# Comparing antibody variants against ZapA

The target is cell division protein ZapA from Cyclobacteriaceae: MDVFEILAELERREEQIEIKLKKILEANLNPFPGERIQKAKLLLKLIYEFKKHIQADEFIQAGMKLRDLEIEGLMILVEKSPSLK

The starting antibody Fv, with heavy (HC) and light (LC) chains each numbered sequentially: VH: EVQLLESGGGLVQPGGSLRLSCAASGFTVSEYAMSWVRQAPGKGLEWVSSIGRVDFLIYYADSVKGRFTISRDNSKNTLYLQMNSLRAEDTAVYYCARGSPGEYSSVSPLAVWGQGTTVTVSS VL: QAVLTQPASLSASPGASASLTCTLRSGIGVRYFYIYWYQQKPGSPPQYLLRYRTDSDKQQGSGVPSRFSGSKDASANAGILLISGLQSEDEADYYCMITIDYGTVFGGGTKLTVL

Folding the sequences together gives this model.
């Protein structure tokens, strides 16, 4: 995946996570699903940090955030190799 | 038809308070990020605040942090901006807009704007 | 320094083209993110024109004529709004916008005069 494809996928995941988080909060679940909420917040923070590094042309640090996302269970793997320019 | 209508502007003394309202029609305000953008007389656009679909996702420009509070009332389909400790430099037309350039929304334009409401802060 | 820099004014003749630039400050790259463009006529709210990331990832605002188009000059770290076939009604203020640091930043605006 090239950087544009990674961004497009993360943008889709970001919106999906926000929508899910809104639904979880509106459901007023008992017991309160604190671990799910904290995971969602962590994923959104990591996506934000990836995007911030890309804006600053800090591609090594951006790559580290992709690994952090993978460790947390958010996989964006596509069959194709990234196209770097 | 999607529309936004601001109200609550007026003349106020420095240190005073106002609450601006933005009534939404044609869509549910809680399903979208919403923003306030202001424009001082003869000046450019300045983003003021946004609220995301998730209500704790609230962001402010540095110039208004601690003085302004964005909120919405989903039962009235209305966005608010509570403005406290007003200063002369807060004098502007205040626009309500639908859209999110915020962290959780992948790049949404400010594509729907209200007509604005004028706030004048002067002795 | 300003995050986005736009020239304060630009003049062009009817039927000509105008190229409006929006330069990002050092440390913020133009290549991977949308540049949003807005038009504002006196006494009216801004109107969304378009956004541009790449030629394959761009969006025209509703009802915005195709003579408005976006591009980028990567060597200048700038977004570009091109208005071709200028008409008198294109006389307006034009703002660029990006998202940064959990917020929105507008450029200072360019006043386009059609003479």
């Amino acid at each position: 995946m090239d950087v544009f494809e990674i961004l497009a996928e993360l943008e889709r995941r970001e919106e999906q996570i926000e929508i899910k988080l809104k639904k979880i909060l509106e459901a007023n679940l008992n017991p309160f699903p604190g671990e799910r909420i904290q995971k969602a917040k962590l994923l959104l923070k990591l996506i934000y940090e990836f995007k911030k590094h890309i804006q600053a042309d800090e591609f090594i640090q951006a790559g580290m955030k992709l690994r952090d996302l993978e460790i947390e269970g958010l996989m964006i793997l596509v069959e194709k190799s990234p196209s770097l320019k | 038809e999607v529309q936004l209508l601001e109200s609550g502007g007026g003349l106020v003394q420095p240190g005073g308070s106002l609450r601006l309202s933005c009534a939404a029609s044609g869509f549910t305000v809680s399903e979208y990020a919403m923003s306030w953008v202001r424009q001082a007389p003869g000046k450019g656009l300045e983003w003021v605040s946004s609220i995301g679909r998730v209500d704790f996702l609230i962001y402010y420009a540095d110039s208004v942090k601690g003085r302004f509070t964005i909120s919405r009332d989903n039962s009235k389909n209305t966005l608010y901006l509570q403005m406290n400790s007003l200063r002369a430099e807060d004098t502007a037309v205040y626009y309500c807009a639908r859209g999110s350039p915020g962290e959780y929304s992948s790049v949404s334009p400010l594509a729907v704007w209200g007509q604005g409401t004028t706030v004048t802060v002067s002795s | 320094q300003a995050v986005l820099t736009q020239p304060a004014s630009l003049s062009a003749s009817p039927g000509a083209s105008a190229s409006l630039t929006c330069t990002l400050r050092s440390g913020i790259g133009v290549r991977y993110f949308y540049i949003y463009w807005y038009q504002q006529k006196p006494g009216s709210p801004p109107q969304y024109l378009l956004r541009y990331r790449t030629d394959s990832d761009k969006q025209q605002g509703s009802g915005v004529p195709s003579r408005f188009s976006g591009s980028k000059d990567a060597s200048a770290n700038a977004g570009i709004l091109l208005i071709s076939g200028l008409q008198s009604e294109d006389e307006a203020d034009y703002y660029c916008m990006i998202t940064i640091d959990y917020g929105t930043v507008f450029g200072g605006g360019t006043k386009l005069t059609v003479l």

Every structure and outcome here is a computed prediction, not a laboratory measurement.

## 1. HC Y104->L and HC S105->R

What do HC Y104->L and HC S105->R together mean for target engagement?

Prediction: Probably stronger engagement.

Both positions lie in CDR-H3. HC Y104 rests against target E18 and L44, whereas the smaller leucine meets target E15. HC S105 only grazes target E14 and E18, and the arginine finds no lasting partner, though its positive charge may suit this acidic stretch of helix. The mutations arrive together, so neither can claim the credit alone. This candidate becomes the parent, the design on which further mutations are made.

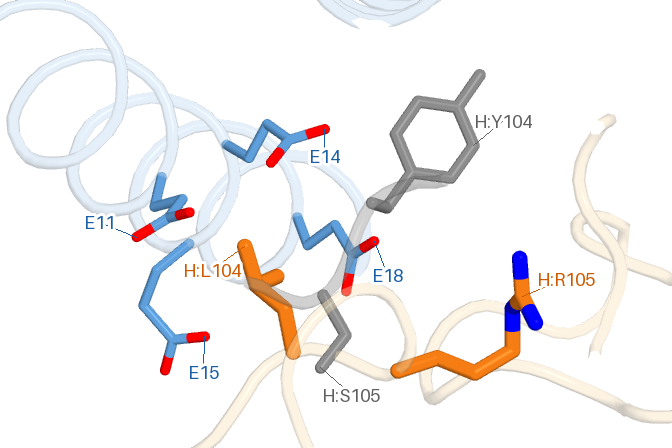
HC Y104->L and HC S105->R near target E11, E14, E15 and E18, with the old binder overlaid on the new pose, old side chains in gray, new ones in orange and target residues in blue. In every panel, a dashed line is a polar contact in that particular model; the description keeps to bonds found in a majority of the models.

## 2. HC L104->H

Following HC L104->H, how does the candidate compare with the parent?

Prediction: It is expected to bind comparably.

Histidine gives up leucine's contact with target E15 and instead lies against target E14, forming a hydrogen bond with it. The exchange appears to be about even, perhaps because polar groups must shed water before they can pair. The parent keeps its leucine.

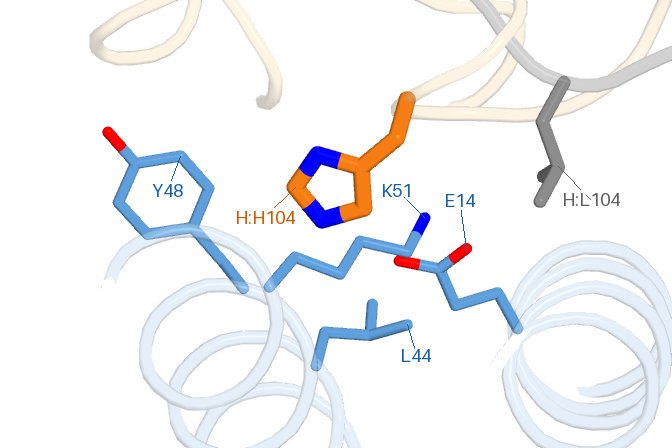
HC L104->H with target E14, L44, Y48 and K51, the old binder overlaid on the new pose.

## 3. HC S106->R

Does HC S106->R reduce binding to the target?

Prediction: No, modelled binding holds.

This CDR-H3 serine makes only glancing contact with target E14 and K51, and the arginine settles on no target residue. Little seems to be lost or gained: placing a positive charge near an acidic surface does not guarantee a salt bridge. The mutation is not carried forward.

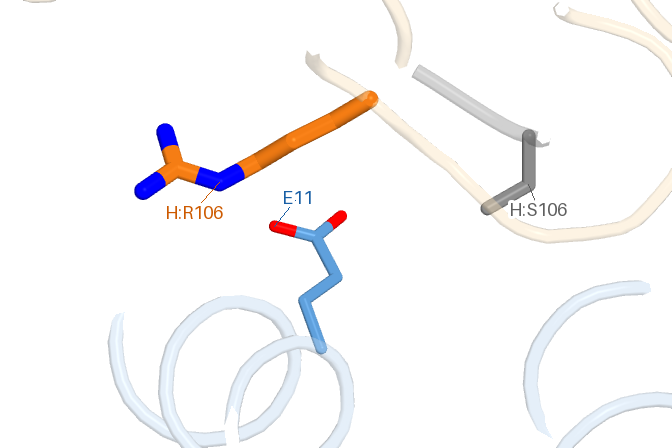
HC S106->R with target E11, the old binder overlaid on the new pose.

## 4. HC S30->D

What is the likely consequence of HC S30->D for target engagement?

Prediction: Probably no change in engagement.

In CDR-H1, HC S30 makes a backbone hydrogen bond with target K22. Aspartate replaces it with a salt bridge to the same lysine, but also brings its negative charge close to target E26. Nearby, the backbone hydrogen bond of HC R53 moves from target K22 to E18, and HC V54 loses touch with that glutamate. The gains and costs plausibly cancel, and the parent stays as it is.

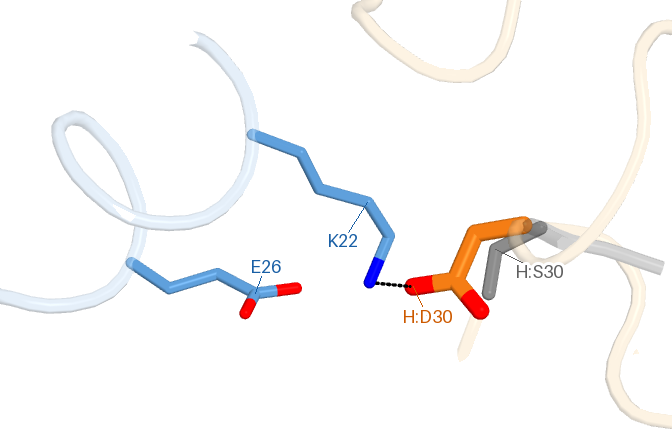
HC S30->D with target K22 and E26.

## 5. LC Y102->I

With LC Y102->I in place, how does binding compare with the parent's?

Prediction: The candidate is expected to bind worse.

Tyrosine and isoleucine both contact target Y48 from CDR-L3, so the visible differences lie elsewhere. LC I28 loses its contact with target Q55, and LC G29 loses its backbone hydrogen bond to that residue. Target L7 also trades LC F33 for LC R53. The flat aromatic ring may help seat the light chain in a way that a branched side chain cannot. Tyrosine stays.

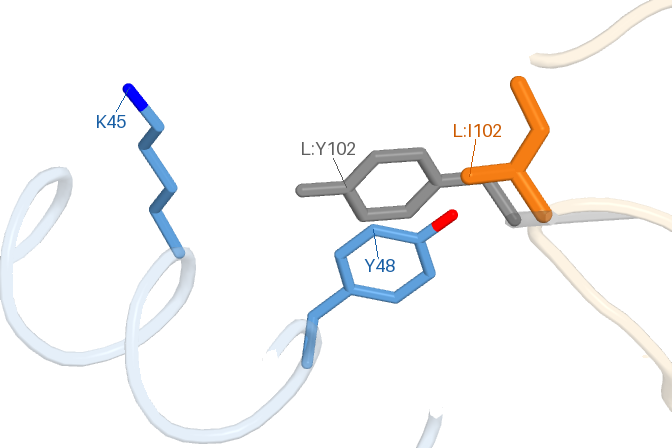
LC Y102->I with target K45 and Y48.

## 6. LC G29->N

Does LC G29->N weaken binding to the target?

Prediction: No, it strengthens the computed binding.

This CDR-L1 glycine bonds to target Q55, backbone to backbone. Asparagine preserves that link and adds a side chain that touches and hydrogen bonds to D57, in a target loop. The surroundings adjust too: LC R31, Y32 and R53 pick up target F4, Q55 and L7, respectively, while LC I28 and F33 give up some packing. Adding a polar partner without sacrificing the backbone bond is the likely benefit. This candidate becomes the parent.

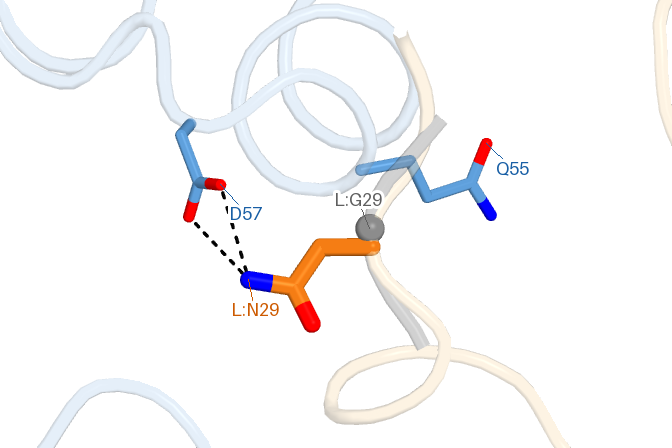
LC G29->N with target Q55 and D57.

## 7. HC R105->N

How is HC R105->N expected to affect target engagement?

Prediction: Probably weaker engagement.

In the current parent, HC R105 sits near the like charge of target K51. Asparagine removes that pairing but only brushes target E14 and E18, and both HC S30 and HC R53 lose their backbone hydrogen bonds to target K22. One reading is that arginine's longer-range attraction to the target's glutamates outweighs repulsion from the lysine. The parent retains arginine.

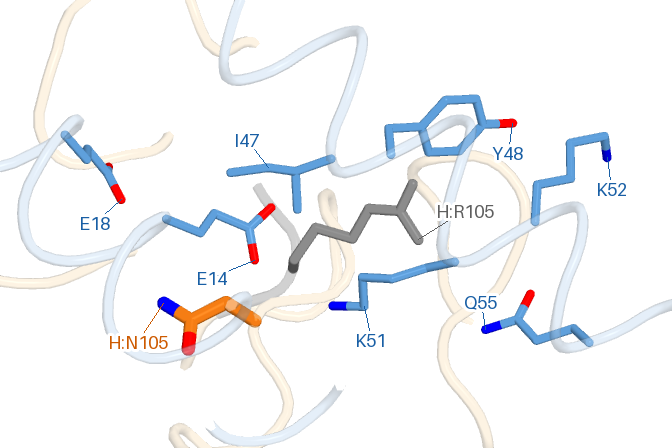
HC R105->N with surrounding target residues, including E14, E18 and K51.

## 8. HC R53->K

After HC R53->K, how does the antibody fare against its parent?

Prediction: It binds worse in the model.

From CDR-H2, HC R53 forms a salt bridge with target E15 and lies against target K22, with which it shares a backbone hydrogen bond. Lysine shifts the packing and backbone bond to target E18 and loses the salt bridge. Since the charge is unchanged, arginine's reach and broad guanidinium group are probably what matter. The mutation is set aside.

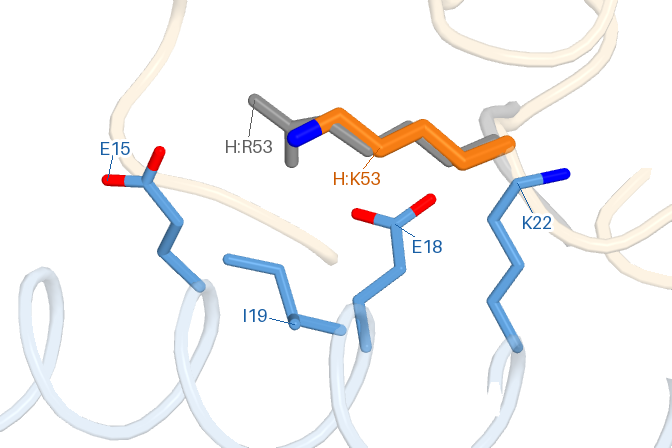
HC R53->K with target E15, E18, I19 and K22.

## 9. LC G27->Y

Does LC G27->Y cost the antibody any binding?

Prediction: No, predicted binding is about the same.

Glycine at this CDR-L1 position skims target Q55 and A56, and the much larger tyrosine does no more. The site appears to lie on the rim of the interface, where a ring can fit without contributing. The parent is unchanged.

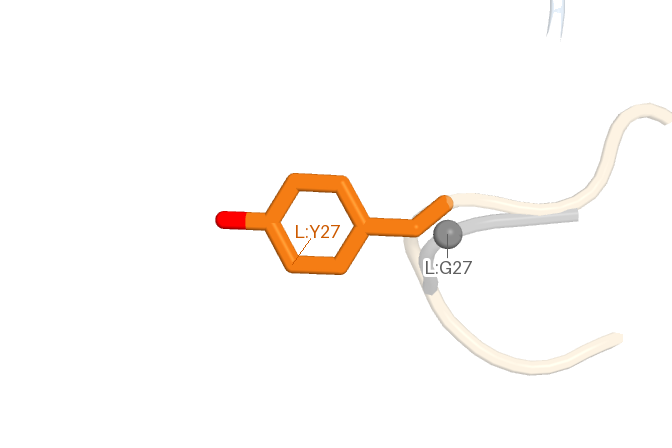
LC G27->Y, with no target residue close enough to be drawn.

## 10. LC R31->N

What should LC R31->N do to target engagement?

Prediction: Engagement probably weakens.

LC R31, also in CDR-L1, leans on target F4. Arginine's long chain and flat tip are well suited to covering an aromatic ring, while the shorter asparagine hardly reaches this one. That lost cover is the simplest explanation, and arginine is kept.

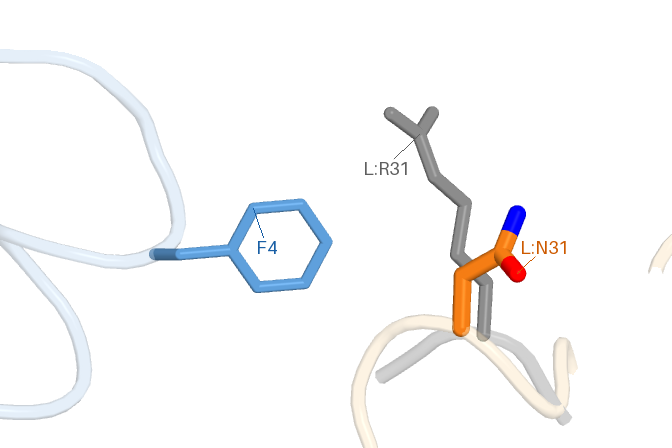
LC R31->N with target F4.

## 11. HC R105->K

Following HC R105->K, where does the candidate stand relative to the parent?

Prediction: Its modelled binding is comparable.

Lysine remains close to the positive charge of target K51 and gains contact with target E14, while LC R31 slips off target F4. Taken with the weaker asparagine variant, this suggests that HC position 105 benefits from a long, positive side chain of either kind. The parent continues with arginine.

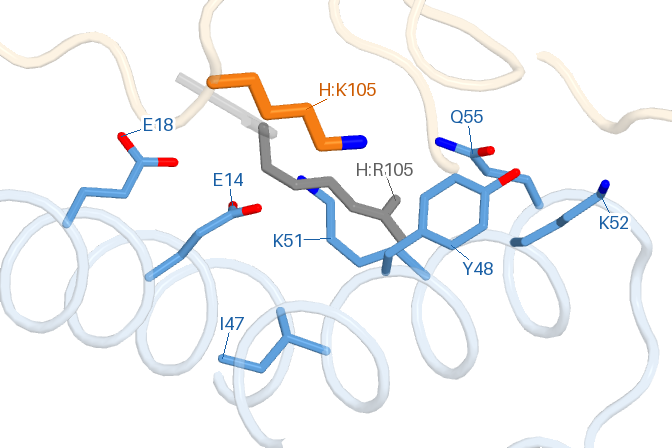
HC R105->K with surrounding target residues, including E14, E18 and K51.

## 12. HC L104->S

Does HC L104->S reduce binding to ZapA?

Prediction: No, it is predicted to increase it.

In this parent, leucine makes only marginal contact with target E14 and E18. Serine nestles against target E14 and E15 and hydrogen bonds to E14. Its neighbours join in: HC E103 gains a backbone hydrogen bond to target E15, and HC S106 gains a hydrogen bond to target E14.

Histidine also bonds to target E14, in an earlier parent, without any advantage, so that bond alone is unlikely to be the reason. Serine's small size may let more of the loop settle against the helix. This candidate becomes the parent.

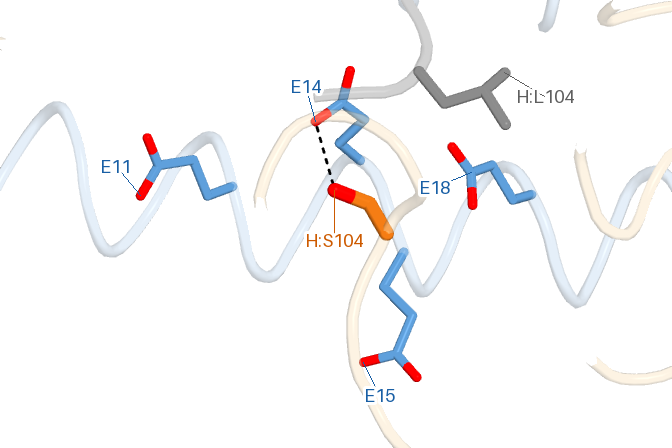
HC L104->S with target E11, E14, E15 and E18, the old binder overlaid on the new pose.

## 13. LC N29->D and LC Y102->T

What follows for target engagement when LC N29->D is paired with LC Y102->T?

Prediction: Probably much weaker engagement.

Aspartate loses asparagine's hydrogen bonds to target Q55 and D57 and sets a negative charge beside that same D57. Threonine, meanwhile, fails to maintain tyrosine's contact with target Y48. LC R31 leaves target F4 for a salt bridge with D57, and the heavy chain's backbone bonds to target K22 disappear. New contacts from LC Y32 to target D57 and from LC D101 to target K52 evidently do not compensate. Either mutation could be costly, and their shares cannot be separated. Neither is kept.

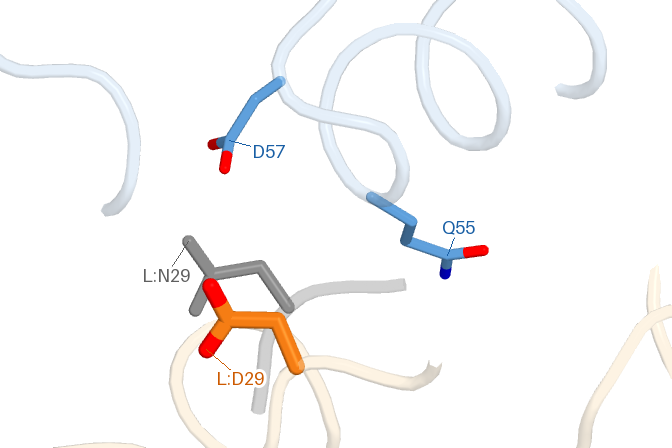
LC N29->D with target Q55 and D57.

## 14. HC V54->F

How does the candidate carrying HC V54->F compare with the parent?

Prediction: It is expected to bind far worse.

This CDR-H2 valine fits against target E18, L21 and K22. Phenylalanine still touches the two charged residues but loses the hydrophobic L21, and neighbouring HC R53 no longer lies against target E18, I19 and K22. The ring is probably too bulky for the space and disturbs the fit of the loop. Valine remains.

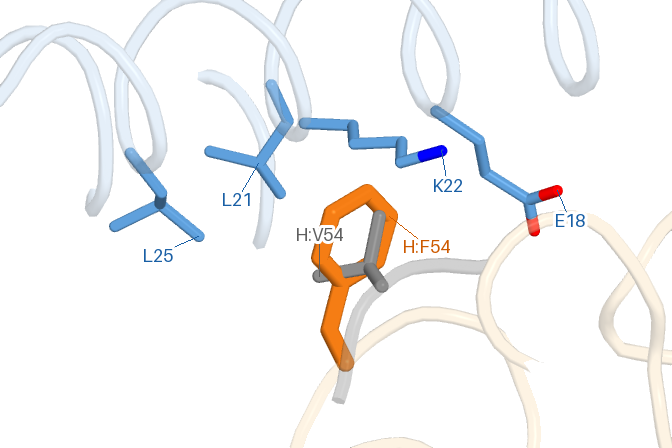
HC V54->F with target E18, L21, K22 and L25.

## 15. HC L57->R

Does HC L57->R lower binding to the target?

Prediction: Yes, computed binding falls.

HC L57, in CDR-H2, is only just in touch with target E18 and L44. Arginine lies against target E18 and forms a salt bridge with E14. However, HC S30 and R53 lose their backbone bonds to target K22, the latter switching to E18, and target L25 passes from HC F56 to HC V54. The new salt bridge may draw the loop out of a better arrangement. The parent keeps leucine.

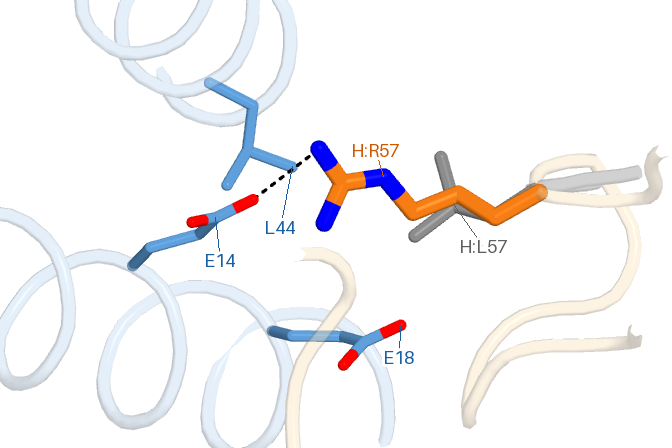
HC L57->R with target E14, E18 and L44.

## What ZapA wants from a binder

The best design overall is candidate 12: VH: EVQLLESGGGLVQPGGSLRLSCAASGFTVSEYAMSWVRQAPGKGLEWVSSIGRVDFLIYYADSVKGRFTISRDNSKNTLYLQMNSLRAEDTAVYYCARGSPGESRSVSPLAVWGQGTTVTVSS VL: QAVLTQPASLSASPGASASLTCTLRSGINVRYFYIYWYQQKPGSPPQYLLRYRTDSDKQQGSGVPSRFSGSKDASANAGILLISGLQSEDEADYYCMITIDYGTVFGGGTKLTVL

It differs from the start by HC Y104->S, HC S105->R and LC G29->N. It is predicted to bind far better than the starting antibody, and its interface is modelled with confidence.

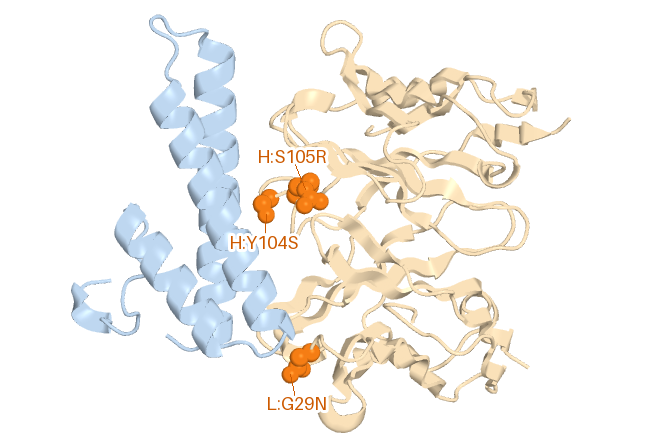
The whole final complex, with the target in pale blue, the binder in pale orange and side chains that differ from the start as orange spheres.

Along the target helix from E11 to L25, the predictions favor a close fit with well-placed polar groups. That means arginine at HC 53 for salt bridges to target E15 and E18, a compact valine at HC 54 against target L21, and a small serine at HC 104 bonding to target E14. Either arginine or lysine suits HC 105. HC F56, which is not varied, adds aromatic packing against target L21, L25 and K41.

On the light chain, they favor a neutral asparagine at LC 29 for target Q55 and D57, a long arginine at LC 31 over target F4, and tyrosine at LC 102 against target Y48. Among the untested positions, LC Y32 covers the hydrophobic patch of target V3, F4, L7, I54 and F59, while LC R53 and D101 form salt bridges with target E11 and K52, respectively.

The predictions argue against a bulky ring at HC 54, lysine at HC 53, asparagine at HC 105 or LC 31, and losing the ring at LC 102. A negative charge beside target D57 is also suspect, though it appears only in a double mutation. New salt bridges from HC 30 and HC 57 bring no predicted gain, and both come at the expense of backbone hydrogen bonds to target K22, which look worth preserving.